Engineer: The site on this Pseudomonas carrier domain-containing protein mixes greasy side chains with serines and asparagines, along mostly helical surface. How does a minibinder cover the hydrocarbon without stranding the polar groups away from water?

The target sequence is: MEDTVLKLIEEAMEAGEGTLSKEQSLDWDSIAVLTFMSLANERLDKNLSANRLNACKSVDDVIGLVTES

The starting binder is: SQPEIDALRGVYDAVKDKFERHPDAMAAKALKLLRFARGVVQGNLGGDESLSDQQKADVADLMSDLDDLIAVVEKQVPLNN

The two are predicted to dock like this:
Amino acid sequence: MEDTVLKLIEEAMEAGEGTLSKEQSLDWDSIAVLTFMSLANERLDKNLSANRLNACKSVDDVIGLVTES
Amino acid sequence: SQPEIDALRGVYDAVKDKFERHPDAMAAKALKLLRFARGVVQGNLGGDESLSDQQKADVADLMSDLDDLIAVVEKQVPLNN
């Protein structure tokens, strides 16, 4: 699950595969957030909150949101 | 909730701005994202009885803005040839 979420974040930000780590601070814009929400819905069947995703400060924060939903 | 309304308004603004700057390059992506965002607004905020009258009006305005922008963007994307 964690590696899957990491790869979706990389895809949403158009970062290269393997460029992010779980402890890395996350600096993404609203388009990347929405793209990630769309990917998580499509591939993981998760309905995530834009507000809570905007508040995430690290990849690990995002993994936590996906895991709790 | 007001934070979720604000976040989704911000998402709309960002997609609109990027589409306006790069209409040909962004049209297909913007359409997909806007349709998804519309579903999120409707599903998460549509019919939420805990919202104030002002918040309900803000959600309706956001839905209307999304529908309008989707219609504009659809004209840039030849989905049905």

Analyst: Every structure and every effect on binding here is computed, not measured. The binder starts with its first two helices against the target, and each mutant is compared with the working design, the best up to that point.

Engineer: Take Lys32Val with Leu33Phe, in the binder's second helix. Lys32 grazes target Ser38 and Glu42, while Leu33 rests on target Leu34 and Thr35. Which way does predicted affinity move?

Analyst: Sharply downward, with no reliable bound arrangement. A rigid ring may not fit the leucine's space, and valine is a poorer helix former than lysine, but either mutation could be responsible.

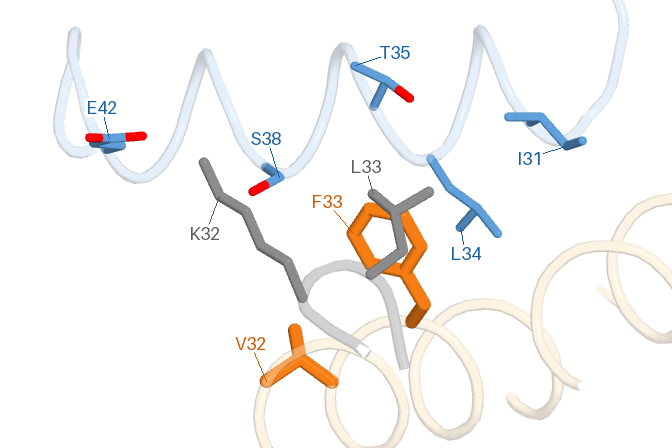
Leu33Phe and Lys32Val near target Leu34, Thr35, Ser38 and Glu42, with old side chains gray, new ones orange and target residues blue. Here and below, any dashes link polar atoms that lie close in one sampled model; a bond that most other predictions lack is treated as absent in the text.

Engineer: Is Lys32Ala with Phe36Trp an upgrade? Binder Phe36 lies across target Leu34, Met37, Ser38 and Asn41.

Analyst: No, a large predicted downgrade, and the docking becomes uncertain. Tryptophan may be too bulky for that patch, though the loss of Lys32 could also matter.

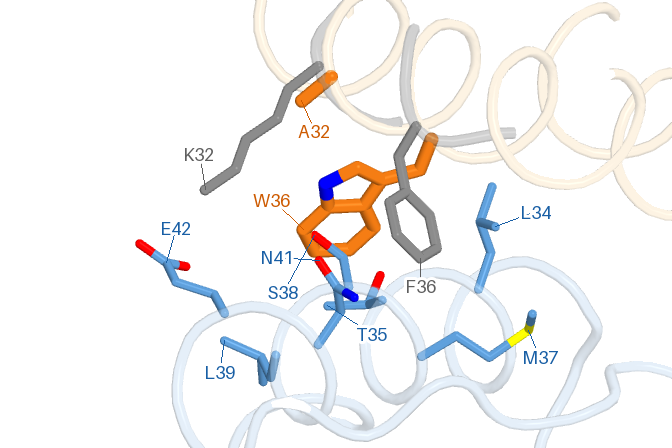
Phe36Trp and Lys32Ala, overlaid on the earlier design's pose, near target Leu34, Met37, Ser38 and Asn41.

Engineer: In the first helix, Glu4 hydrogen-bonds to target Ser49 and the backbone of Ala50 and Asn51, and Val15 brushes target Ile31 and Leu34. Will Glu4Trp with Val15Phe bind worse?

Analyst: Yes, far worse in the prediction, which settles on no clear complex. Two large rings could plausibly hold this helix away from the target.

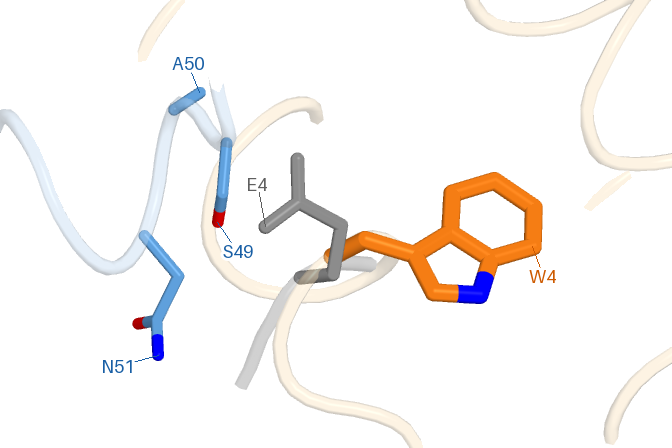
Glu4Trp beside target Ser49, Ala50 and Asn51.

Engineer: Consider Glu4Val, Ala14His, Lys29Arg and Phe36Leu together. Binder Ala14 skims target Ser30 and Ile31, and Lys29 forms a salt bridge with target Glu14. Where does affinity go?

Analyst: Steeply down, as modelled, leaving no trustworthy placement. Leucine may cover less of the target than the phenyl ring does, but the other mutations cloud that reading.

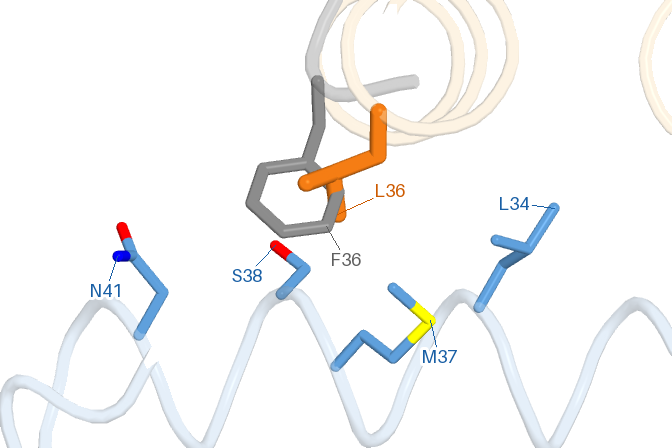
Phe36Leu beside target Leu34, Met37, Ser38 and Asn41.

Engineer: Is Tyr12Phe with Ala37Leu an upgrade? Binder Tyr12 has no lasting target contact, and Ala37 sits against target Leu34.

Analyst: Yes, a predicted upgrade, and both enter the working design. Leu37 keeps the same partner, while Phe12 stays off the interface. The longer side chain probably buries more of Leu34, though Phe12 might help through the binder's own packing. Binder Val11 now rests on target Ser30, and Val15 on Ile31.

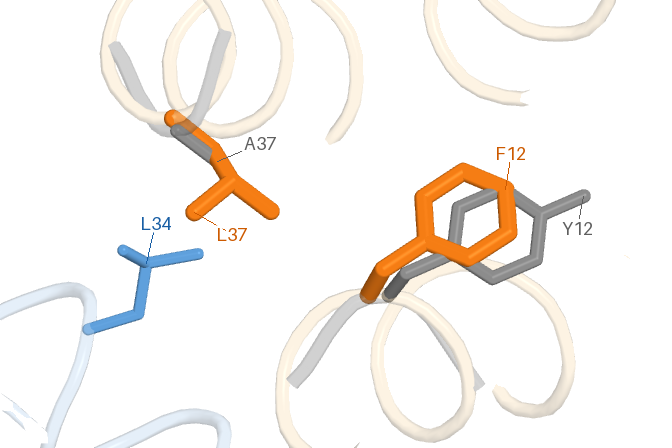
Ala37Leu and Tyr12Phe, with target Leu34.

Engineer: Binder Pro3 only grazes target Asn51, and Asp53, in the third helix, has no steady partner on the target. Will Pro3Gly with Asp53Glu bind worse?

Analyst: No, about equally by prediction, so neither is kept. Gly3 grazes the same asparagine and Glu53 stays clear, leaving the interface much as before.

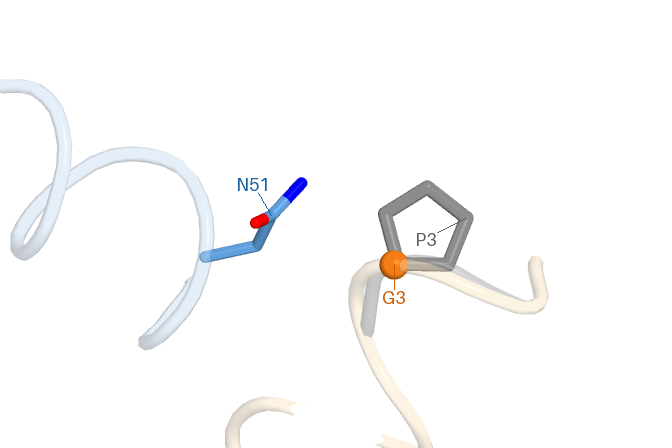
Pro3Gly beside target Asn51.

Engineer: Which way does affinity move with Val15Glu and Phe36Lys, replacing the binder's contact with target Ile31 and its ring over Leu34 and Met37?

Analyst: Far downward in the model, with no convincing complex. Both put charge where hydrocarbon meets hydrocarbon, and stripping water from those charges is probably costly.

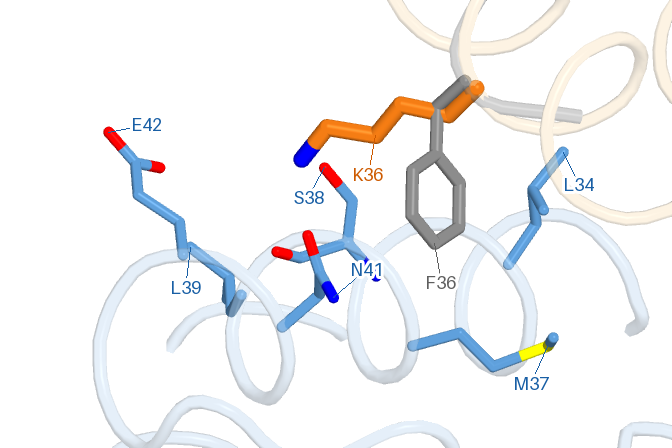
Phe36Lys, overlaid on the earlier design's pose, near target Leu34, Met37, Ser38 and Asn41.

Engineer: Is the set Glu4Asp, Val11Glu, Leu33Met and Leu37Phe an upgrade? It alters the hydrogen bonds around target Ser49, the contact with Ser30 and both leucines on Leu34.

Analyst: No, a severe computed downgrade, without a dependable binding position. An acid at binder position 11, near greasy target surface, is one suspect. Reshaping both leucines is another.

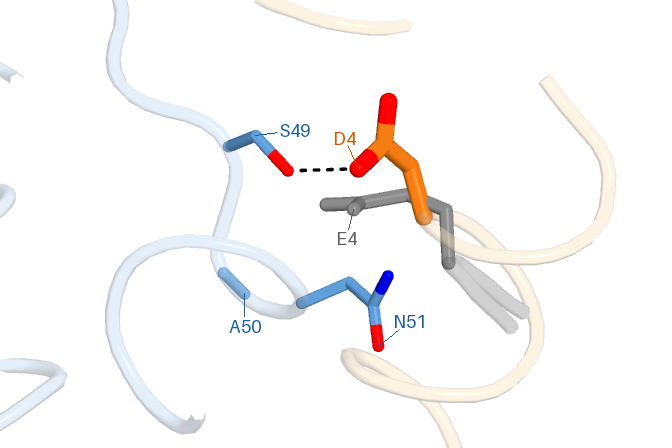
Glu4Asp beside target Ser49, Ala50 and Asn51.

Engineer: Take Val11Met, Ser50Thr, Pro78Lys and Asn81Gln. Of those binder residues, only Val11 steadily touches the target, at Ser30. Will this mutant bind worse?

Analyst: No, it is predicted to bind far better, and all four are carried forward. Met11 reaches target Val33, Leu34, Met37 and Ala50, while the other three stay off the interface. Binder Leu8 gains contact with Ala50 and Pro3 with Asn51, although Val15 leaves Ile31. A flexible, nonpolar chain settling among hydrophobic residues is the likeliest explanation, but no mutant isolates it.

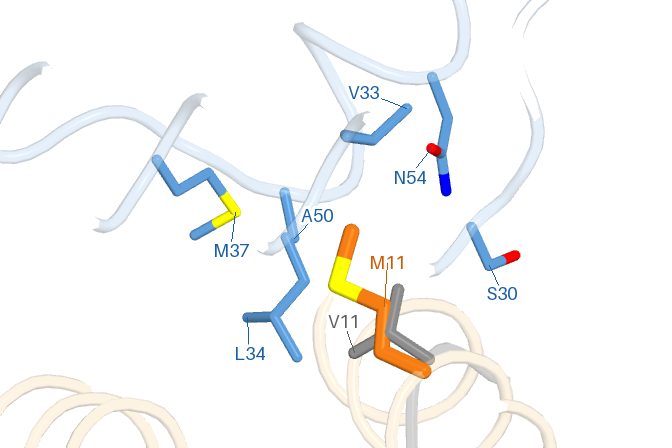
Val11Met among target Ser30, Val33, Leu34, Met37 and Ala50.

Engineer: What about Glu4Ala with Met11Ile, replacing the hydrogen bonds around target Ser49 and that reach to Val33, Leu34, Met37 and Ala50? Which way does affinity move?

Analyst: Predicted affinity stays about level, and the working design stands. Ala4 merely brushes target Asn51, and Ile11 packs only against Leu34. Binder Val15 regains Ile31 as Lys18 loses it. The contacts don't explain so little change, but they suggest that neither Glu4 nor Met11 is indispensable.

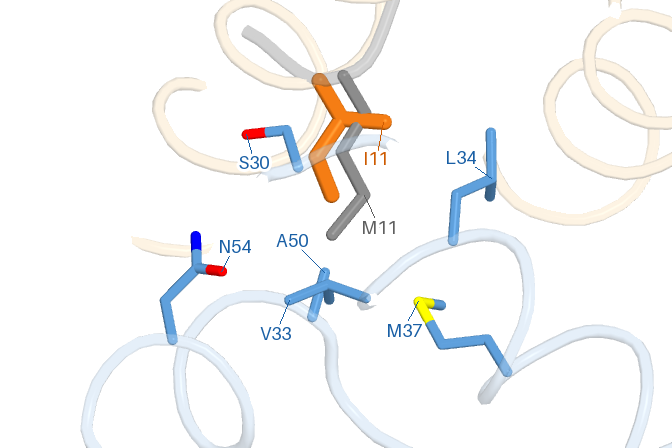
Met11Ile near target Val33, Leu34, Met37 and Ala50.

Engineer: Is Gln2Met with Leu45Phe an upgrade? These binder residues, in the opening loop and the second helix, make no steady target contact.

Analyst: Yes, the prediction improves, and both join the working design. Neither new side chain engages the target, so contacts offer no explanation. An effect on the binder's own fold is possible.

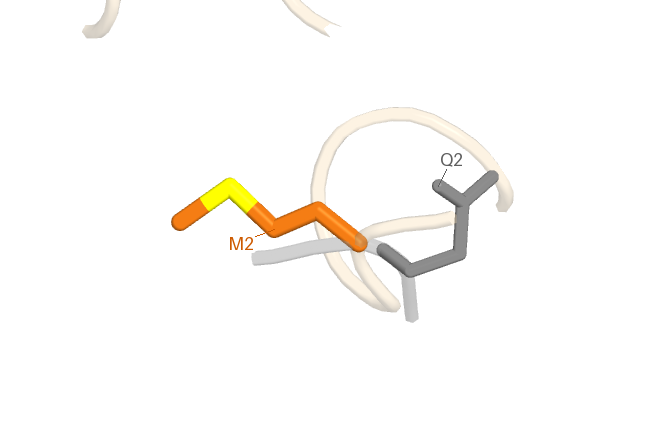
Gln2Met, with no target residue close enough to draw.

Engineer: Will Lys29Glu, Leu33Asn, Phe36Val and Leu37Phe together bind worse? They replace the salt bridge to target Glu14 and the second helix's packing around Leu34.

Analyst: Yes, much worse as computed, and no credible complex emerges. Glu29 would face another acid, Asn33 would bring a polar group to Leu34, and Val36 would cover less surface. Any of these, or the bulkier Phe37, could contribute.

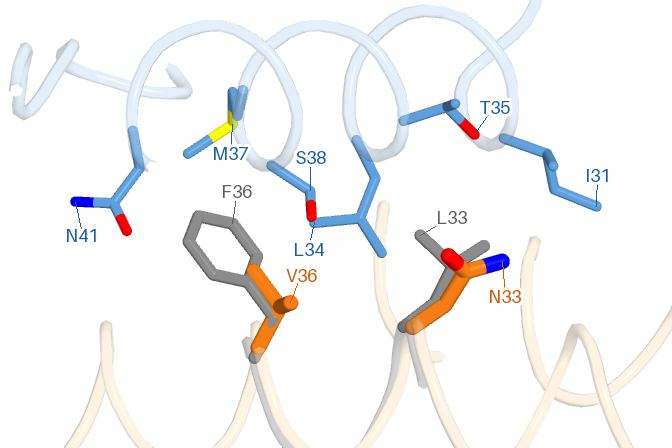
Phe36Val and Leu33Asn, overlaid on the earlier design's pose, near target Leu34, Thr35, Met37 and Ser38.

Engineer: Where does affinity go with Pro3Ala and Lys29Arg? Pro3 lightly touches target Asn51, and Lys29 pairs with target Glu14.

Analyst: Essentially nowhere in the prediction, so neither is adopted. Ala3 still grazes Asn51. Arg29 only skims target Ala12, Glu14, Ile31 and Thr35, without the salt bridge. That ion pair seems to add little, perhaps because water competes for it.

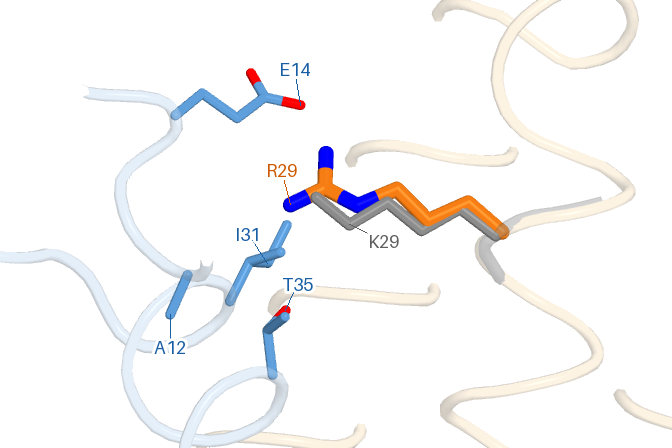
Lys29Arg near target Ala12, Glu14, Ile31 and Thr35.

Engineer: Is Leu8Phe with Met11Thr an upgrade? Both binder residues touch target Ala50, and Met11 also covers Val33, Leu34 and Met37.

Analyst: No, a predicted downgrade. Phe8 keeps Ala50, but Thr11 reaches only Ser30 and Leu34. Binder Glu4 loses its hydrogen bonds to Ser49 and Ala50, while Lys32 gains a salt bridge to target Glu42. Since isoleucine is tolerated at position 11, threonine's polarity may matter more than its length, or Phe8 may shift the helix.

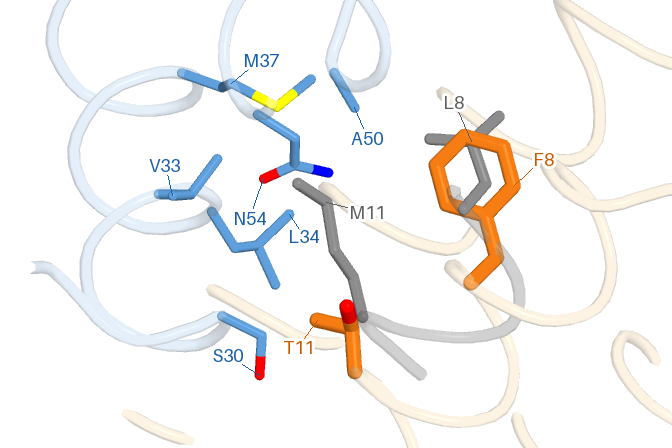
Met11Thr and Leu8Phe near target Ser30, Leu34, Met37 and Ala50.

Engineer: Will Glu4Tyr with Ala14Met bind worse? Glu4 bonds along target Ser49 to Asn51, and Ala14 just reaches target Ser30 and Ile31.

Analyst: Yes, worse in the model. Tyr4 lies along the same stretch, keeping a hydrogen bond to the Ala50 backbone, and Met14 packs against Ser30 and Ile31. Binder Lys32 again pairs with Glu42. However, binder Ala7 loses Ala50 and Asn51, and Leu8 loses Ala50. The added bulk may prop the first helix off the surface.

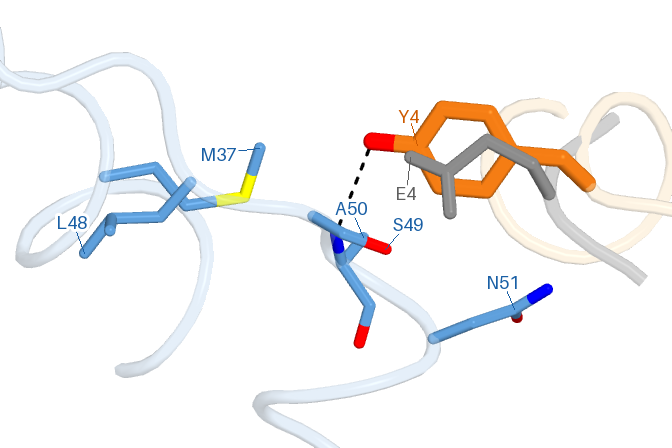
Glu4Tyr beside target Ser49, Ala50 and Asn51.

Engineer: Take Glu4Asp, Leu8Phe, Met11Leu and Ala14Glu, covering the first helix's contacts from target Ser49 and Ala50, across Met37, to Ser30 and Ile31. Which way does affinity move?

Analyst: A long way down, by prediction. Asp4 keeps only the hydrogen bond to Ser49, and Phe8 stays on Ala50. Leu11 touches Ser30 and Leu34 but misses Val33, Met37 and Ala50, while Glu14 of the binder presses on Ser30 and Ile31. Charge against isoleucine and reduced hydrophobic cover may compound each other.

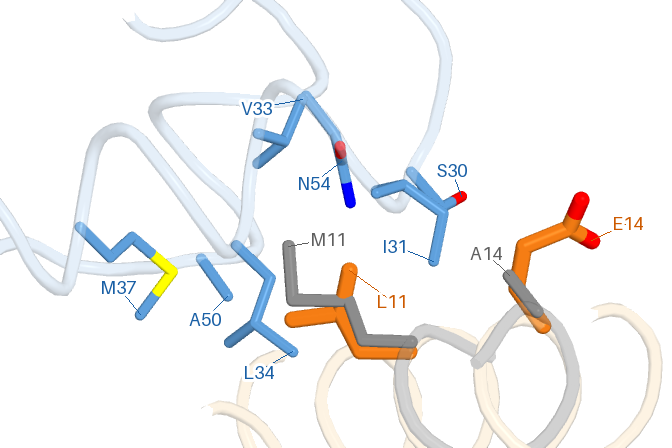
Met11Leu and Ala14Glu near target Ser30, Ile31, Leu34 and Met37.

Engineer: Which design comes out best overall?

Analyst: The one carrying Gln2Met, Val11Met, Tyr12Phe, Ala37Leu, Leu45Phe, Ser50Thr, Pro78Lys and Asn81Gln. It has a confidently modelled interface and is predicted to bind far better than the start.

Its sequence is: SMPEIDALRGMFDAVKDKFERHPDAMAAKALKLLRFLRGVVQGNFGGDETLSDQQKADVADLMSDLDDLIAVVEKQVKLNQ

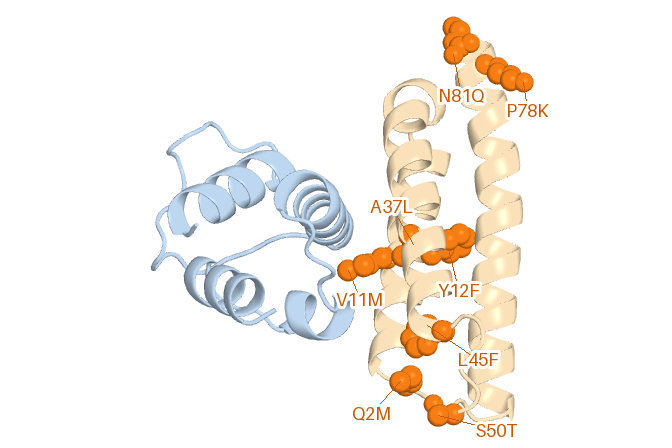
The final complex, with the target pale blue, the binder pale orange and side chains that differ from the start as orange spheres.

Engineer: So what does this target want from a binder?

Analyst: The predictions favor close hydrophobic cover around target Leu34 and Met37. On the binder's second helix, that means leucines at 33 and 37 and phenylalanine at 36. Every mutant altering Leu33 or Phe36 fares far worse, though always alongside other mutations. On the first helix, they favor a nonpolar residue at 11, with methionine reaching furthest and isoleucine tolerated, plus Ala7 and Leu8 against target Ala50.

The polar edge looks more forgiving. Binder Glu4 supplies hydrogen bonds and Lys29 a salt bridge, yet alanine and arginine, respectively, serve about as well in the combinations tried. The predictions argue for avoiding large rings at binder positions 4 and 8, bulk at 14, and charge at 11, 15 or 36, where it would face the target's greasy surface.